Researcher: This site on a DUF961 domain-containing protein from Eubacteriales mixes aromatic and aliphatic side chains with charged ones, mostly on strands. How does a nanobody cover the greasy parts while accommodating their polar neighbours?

The target sequence is: MSKLVGFRRFTSKKNGKDYCVAEVVTPFNQRELNAGAVGSKTEQVFMPENQYDLLKTSDIGKELQFDYELSGGRAYLVNVTVK

The starting nanobody is: EVQLVESGGGLVQPGGSLRLSCAASGFITNIYIEAWYRQAPGKGRELVAGIFALGDIIYADSVKGRFTISRDNAKNTLYLQMNSLRPEDTAVYYCAAEQRDVERPGEEIIYWGQGTLVTVSS

The predicted pose of the binder on its target:
Amino acid sequence: MSKLVGFRRFTSKKNGKDYCVAEVVTPFNQRELNAGAVGSKTEQVFMPENQYDLLKTSDIGKELQFDYELSGGRAYLVNVTVK
Amino acid sequence: EVQLVESGGGLVQPGGSLRLSCAASGFITNIYIEAWYRQAPGKGRELVAGIFALGDIIYADSVKGRFTISRDNAKNTLYLQMNSLRPEDTAVYYCAAEQRDVERPGEEIIYWGQGTLVTVSS
Repeated sequence: MSKLVGFRRFTSKKNGKDYCVAEVVTPFNQRELNAGAVGSKTEQVFMPENQYDLLKTSDIGKELQFDYELSGGRAYLVNVTVK
Repeated sequence: EVQLVESGGGLVQPGGSLRLSCAASGFITNIYIEAWYRQAPGKGRELVAGIFALGDIIYADSVKGRFTISRDNAKNTLYLQMNSLRPEDTAVYYCAAEQRDVERPGEEIIYWGQGTLVTVSS
């Protein structure tokens, strides 16, 4: 379960392209807790290009669902759903 | 410096099991996915199983239900439990850590291990 805690748009100086990054927190799993983890882990997620406008201020605190696909033998995030 | 070292490969009969290990040294920040890939002779390298930094797990369809990926954070070690092995699972298996950094968008850095050979044969 990953909760949205922030998001931002920016333009890369290197390639001139726009990006959207979601800031999420997710609980440690039971094995991580048993090994001494405390609190929640945080991650930054690059949003799919067709979803840069998906997230709204009202979505802060909501759960996100991530859909991945294999393409060319590699894994890619292809869709994010706000629950 | 980041190093990934695989172990646990070998020769096994069809239907058998092997457990691969990948010990990581050095610091890797901004990990997107930690994964096992494989490459059979004459074929491209393909993802077999991965653990995303957010905890989601993905498997190639060809190994679902037979392989299990896991991680021991205390040992900084990634595992692949391979059950019900088939001859088509014969390949060199590579451990990988893919790094994505919001300060370097569009620039993926993948750290690879040297590979460990798995042969499934009678």

Modeller: Every structure and outcome here is a computational prediction, not an assay result. Numbering runs sequentially along each chain, without an antibody scheme. Each round edits the parent sequence, meaning the best binder so far.

Researcher: What does F to N at position 52, in CDR2, do to affinity?

Modeller: It reduces predicted affinity, so the parent sequence stands. Binder F52 rests against target Y68 and A75, whereas the variant has no reliable pose. A small polar amide probably cannot replace that ring.

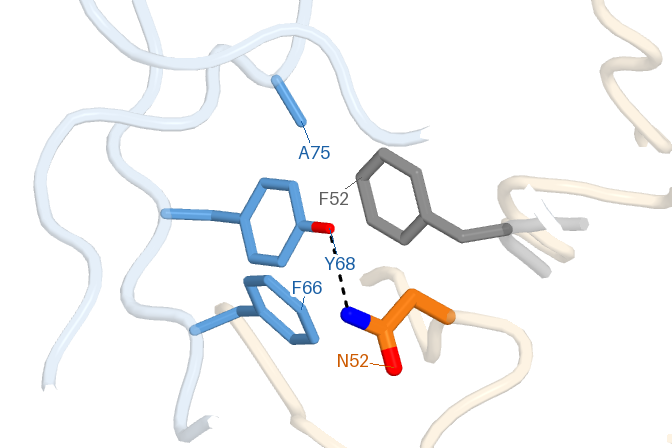
F to N at position 52, with the old side chain gray, the new one orange, and target F66, Y68 and A75 blue. The close-ups each come from a single predicted structure, whose polar contacts are dashed; a bond that most other predictions lack is treated as absent in the text.

Researcher: In CDR1, are Y to A at position 32 and I to V at position 33 beneficial together?

Modeller: No, they are predicted to be detrimental and are dropped. Binder Y32 hydrogen-bonds to the target's L77 backbone, while I33 grazes target A75. The variant's placement is uncertain. Losing the large aromatic side chain may be the cost, but neither edit is isolated.

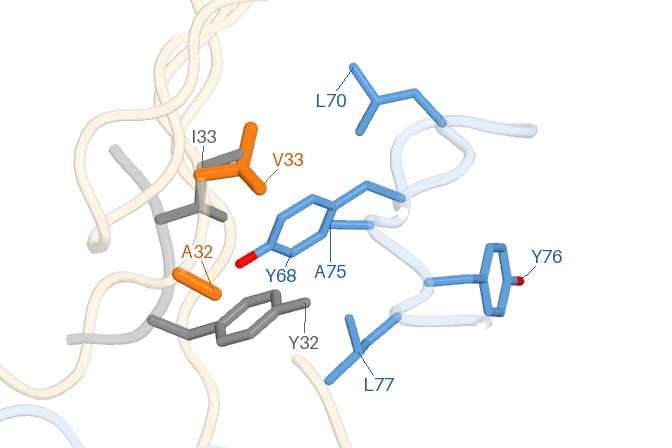
Y to A at position 32 and I to V at position 33, near target Y68, A75 and L77.

Researcher: Do D to F at position 56 and P to M at position 105 improve binding, or are they liabilities?

Modeller: Neither; the pair is about neutral in prediction and is not kept. In CDR2, D56 lies against target Y68, and in CDR3, P105 meets target F10, Y19 and F46. Hydrophobic replacements might suit those rings, but no dependable pose confirms it.

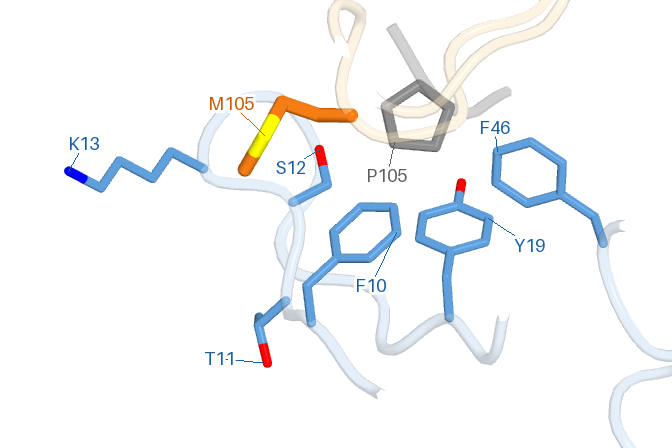
P to M at position 105, near target F10, Y19 and F46.

Researcher: Is binding lower or higher after R to K at position 100, in CDR3?

Modeller: Higher, as modelled, and this becomes the parent sequence. Binder R100 sits near target R74, positive beside positive. Lysine keeps the charge but lies against target F46, plausibly easing repulsion while adding packing. Elsewhere, binder Y32 gains packing with target Y68, binder R71 loses its backbone hydrogen bond to target R31, and binder E107 stops packing against target K14.

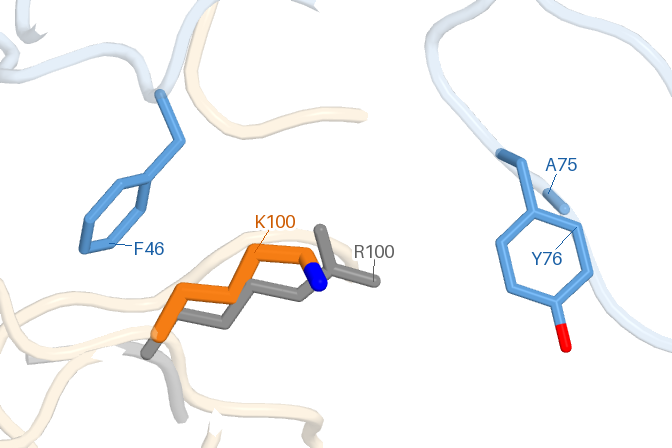
R to K at position 100, near target F46, A75 and Y76.

Researcher: Does A to S at position 53, in CDR2, weaken or strengthen binding?

Modeller: Neither; predicted binding is steady, so alanine stays. It skims target K41 and E43, and serine only brushes E43. A new backbone hydrogen bond from binder P105 to target N15 brings no evident benefit.

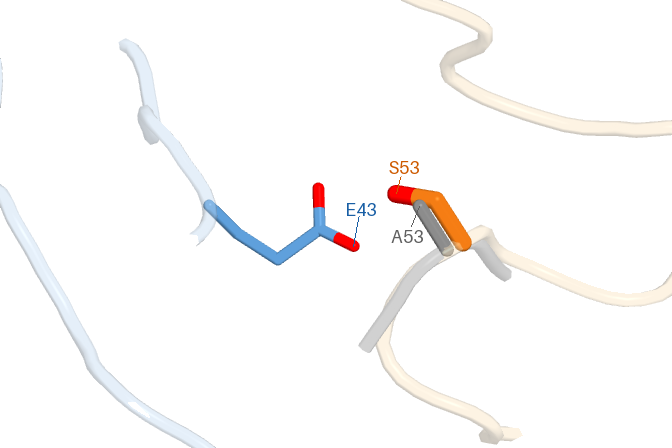
A to S at position 53, beside target E43.

Researcher: What do D to V at position 56 and V to L at position 102 do to affinity?

Modeller: They sharply reduce predicted affinity and are discarded. Binder D56 contacts target Y68, and V102, in CDR3, nestles among target V21, Q44 and F46. Leucine may fit that space poorly, but the variant has no trustworthy pose and either edit could be responsible.

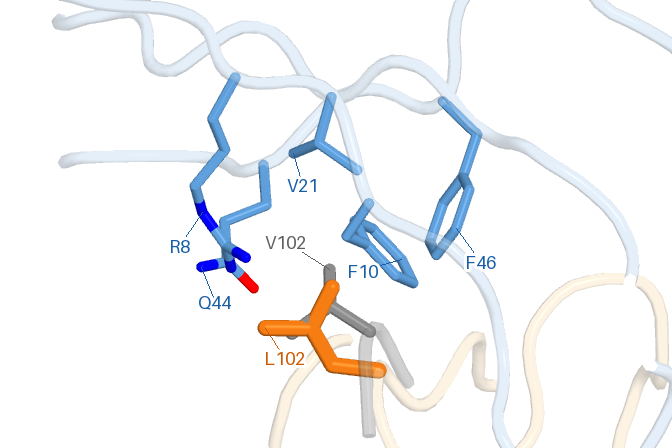
V to L at position 102, near target V21, Q44 and F46.

Researcher: Can F to V at position 52 with P to F at position 105 be regarded as beneficial?

Modeller: No, the pair is predicted to be highly detrimental, and the parent sequence stays. It alters the packing against target Y68 and A75 along with that against F10, Y19 and F46, and no convincing pose emerges. Disturbing both patches at once may be too much.

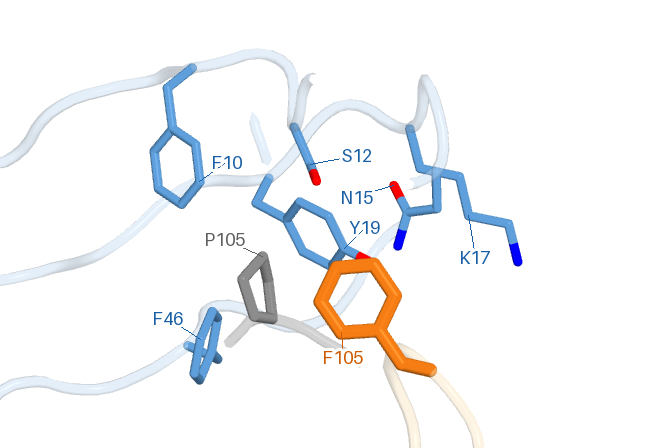
P to F at position 105, overlaid on the earlier design's pose, near target F10, Y19 and F46.

Researcher: Does Y to F at position 32 improve binding, or is it a liability?

Modeller: It greatly improves predicted binding and is carried forward. In the parent sequence, tyrosine touches target Y68 and hydrogen-bonds to the backbone of A75 and L77. Phenylalanine gives up those bonds and packs against target Y68, Y76 and L77. A buried hydroxyl must repay the cost of leaving water, and here the ring probably settles better without it.

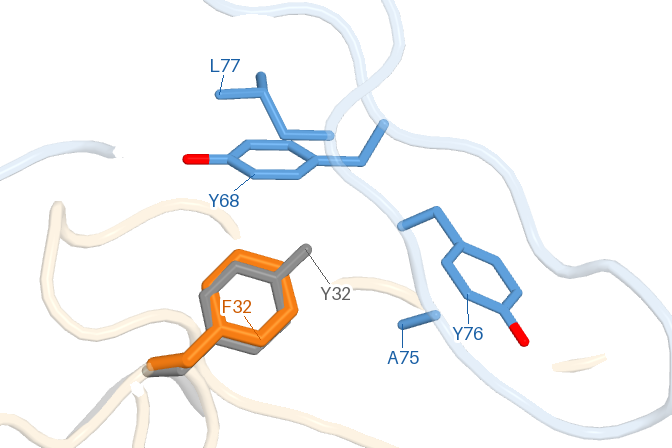
Y to F at position 32, among target Y68, A75, Y76 and L77.

Researcher: In CDR3, is binding lower or higher after G to E at position 106 and I to L at position 110?

Modeller: Essentially the same in prediction, so neither is kept. Glycine grazes target Y19, whereas glutamate hydrogen-bonds to target S12 and forms packing and a salt bridge with K14. Either residue at 110 just brushes target R74. The new polar contacts may merely replace interactions with water.

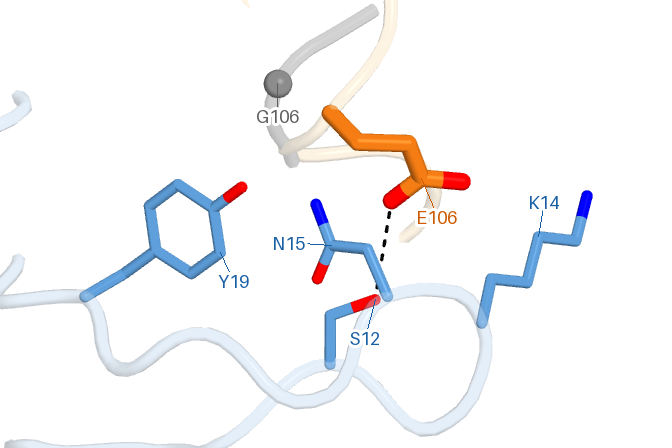
G to E at position 106, near target S12, K14 and Y19.

Researcher: Does V to S at position 102 weaken or strengthen binding?

Modeller: It weakens modelled binding and is dropped. Valine packs against target V21, Q44 and F46, while serine only skims F10, Q44 and F46, probably leaving the patch underfilled. Binder K100 gains a salt bridge to target E43 and a hydrogen bond to the Q44 backbone, but binder Y37 loses packing with target R74, and binder E107 its salt bridge with target K14.

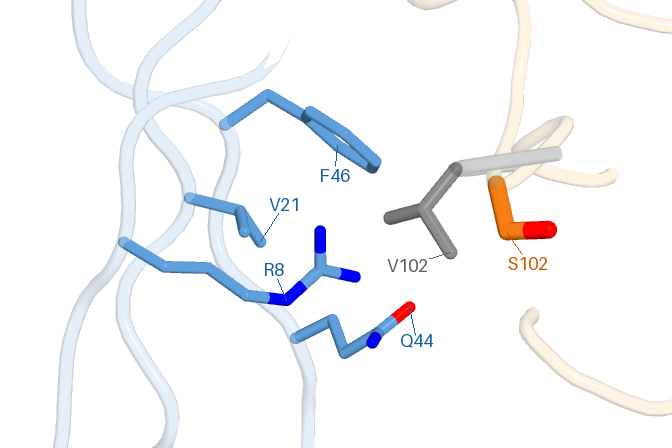
V to S at position 102, near target V21, Q44 and F46.

Researcher: What do L to T at position 54 and D to S at position 101 do to affinity?

Modeller: They reduce computed affinity, so neither stays. In CDR2, L54 lies against target E43 and F66. Threonine keeps F66 and hydrogen-bonds to target Y68, but loses the E43 packing. Position 101, in CDR3, grazes target F46 either way. Reduced packing is a plausible cause, though the edits are not separated.

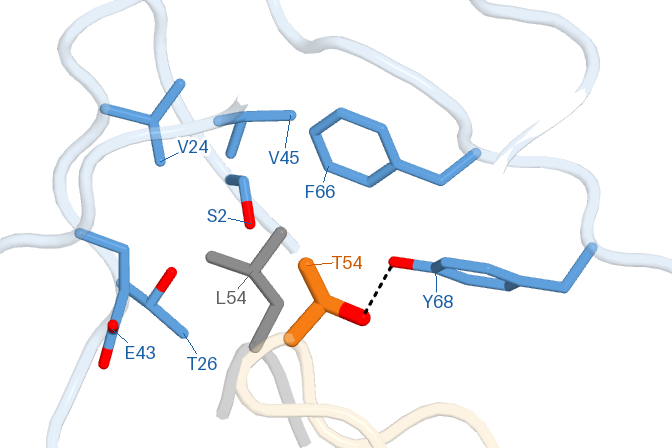
L to T at position 54, near target E43, F66 and Y68.

Researcher: Are V to P at position 102 and E to D at position 108 beneficial for engaging the target?

Modeller: Yes, they are predicted to be beneficial, and both enter the parent sequence. Proline keeps valine's contacts with target V21, Q44 and F46. The shorter acid at 108 loses a salt bridge to target R74, while binder E107 regains packing with target K14. Proline may stiffen CDR3 in a suitable shape, but the credit belongs to the pair.

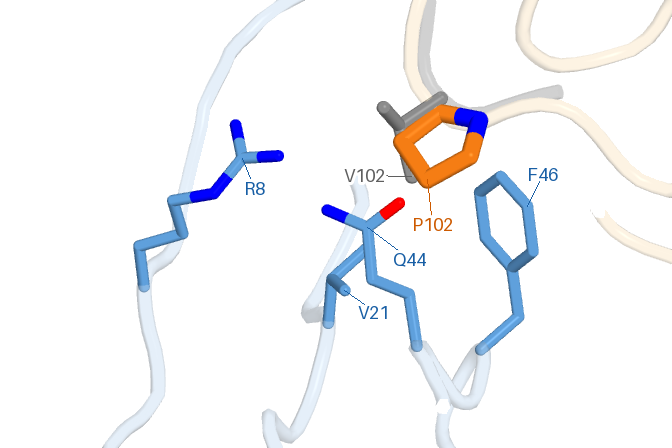
V to P at position 102, near target V21, Q44 and F46.

Researcher: Does F to I at position 52 improve binding, or is it a liability?

Modeller: It is a severe predicted liability, so phenylalanine stays. Its packing against target Y68 and A75 gives way to an uncertain pose. Isoleucine is also hydrophobic, which suggests that the flat ring's shape matters.

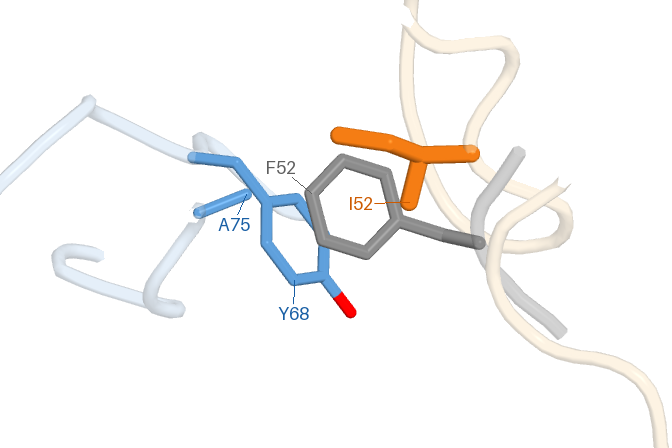
F to I at position 52, beside target Y68 and A75.

Researcher: Is binding lower or higher after F to E at position 52 and L to V at position 54?

Modeller: Much lower, as computed, and both are rejected. The original residues cover target Y68, A75, E43 and F66, and the variant cannot be placed reliably. Swapping a ring for a charge while shortening the nearby leucine probably undermines CDR2 packing.

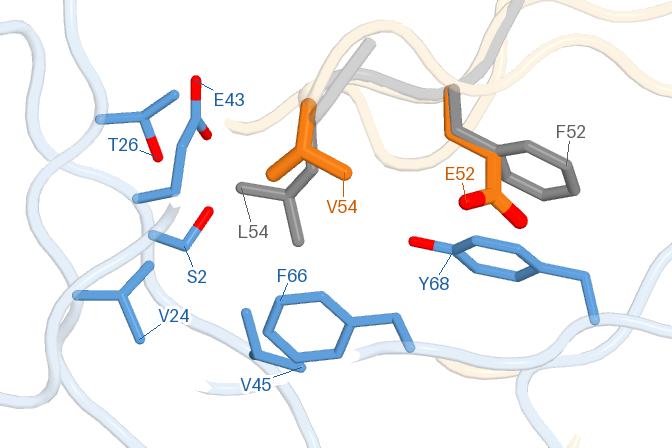
F to E at position 52 and L to V at position 54, overlaid on the earlier design's pose, near target E43, F66 and Y68.

Researcher: In the current parent sequence, does A to S at position 53 weaken or strengthen binding?

Modeller: Neither; expected binding is steady again, and alanine remains. Both side chains only skim target K41 and E43, so the hydroxyl apparently finds no useful partner.

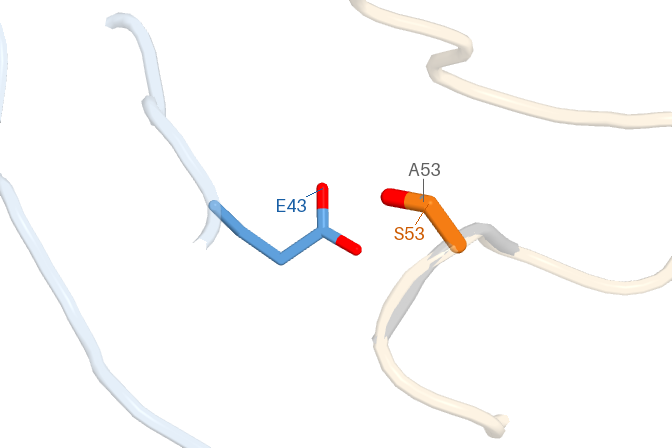
A to S at position 53, beside target E43.

Researcher: What do T to K at position 29 and D to P at position 56 do to affinity?

Modeller: They leave predicted affinity about where it is and are not adopted. Position 29, in CDR1, has no persistent target contact before or after, and proline rests against target Y68 as aspartate does.

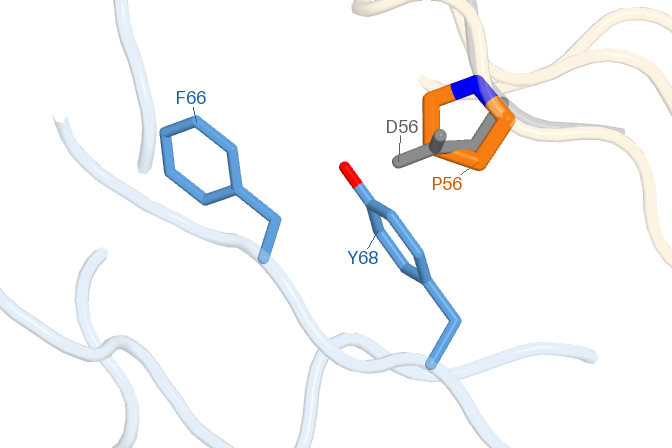
D to P at position 56, near target F66 and Y68.

Researcher: Can P to L at position 102 with P to V at position 105 be regarded as beneficial?

Modeller: No, they are strongly detrimental in prediction, so both prolines stay. The replacements keep the same packing partners, and leucine adds target F10. Binder D108 gains a salt bridge with target R74, while binder N30 loses its hydrogen bond to target Q44, and binder E107 its packing with target K14. These contacts hardly explain so large a drop; lost loop rigidity might.

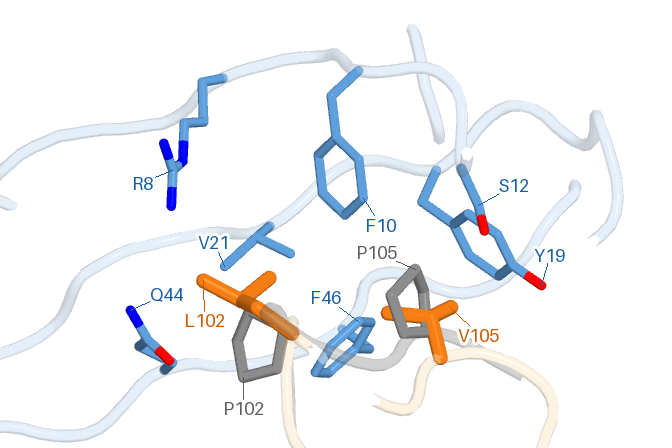
P to L at position 102 and P to V at position 105, near target F10, Y19, V21 and F46.

Researcher: Does D to P at position 56 alone improve binding, or is it a liability?

Modeller: Neither; it is modelled as neutral, and aspartate stays. Contact with target Y68 persists, and binder L54 adds packing against target V45 without evident gain. The charge at 56 seems dispensable.

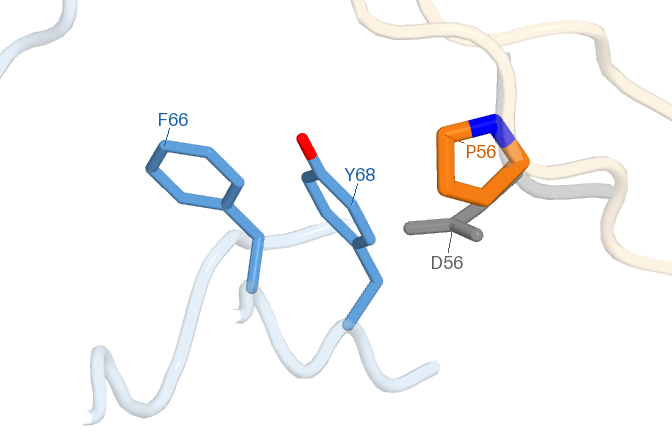
D to P at position 56, beside target F66 and Y68.

Researcher: Which design comes out best overall?

Modeller: The one combining Y to F at position 32, R to K at position 100, V to P at position 102 and E to D at position 108. Its predicted binding is far better than the starting nanobody's, with moderate confidence in the interface.

Its sequence is: EVQLVESGGGLVQPGGSLRLSCAASGFITNIFIEAWYRQAPGKGRELVAGIFALGDIIYADSVKGRFTISRDNAKNTLYLQMNSLRPEDTAVYYCAAEQKDPERPGEDIIYWGQGTLVTVSS

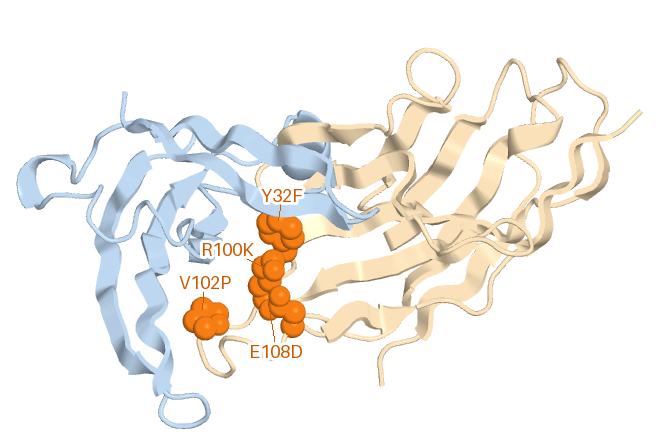
The whole final complex, with the target pale blue, the binder pale orange, and side chains that differ from the start as orange spheres.

Researcher: What does this target want from a binder?

Modeller: The predictions favor well-fitted nonpolar packing on two patches. Around target Y68, they favor phenylalanine at binder positions 32 and 52, with L54 against target F66. Around target F46, they favor lysine over arginine at binder position 100 and a compact nonpolar residue at 102. The best design has proline at both 102 and 105, although neither is assessed alone.

Unedited contacts surround these patches: binder I58 packs against target Y68, E69 and L70, framework L47 bonds backbone to backbone with target G73, and binder D72, E98 and E107 pair with target R31, R74 and K14, respectively. Binder positions 53 and 56 tolerate some change.

The predictions argue against removing the ring at 52, keeping the hydroxyl at 32 or putting serine at 102, and both pairs containing leucine at 102 fare badly. They give no reason to trade close packing for extra hydrogen bonds or salt bridges.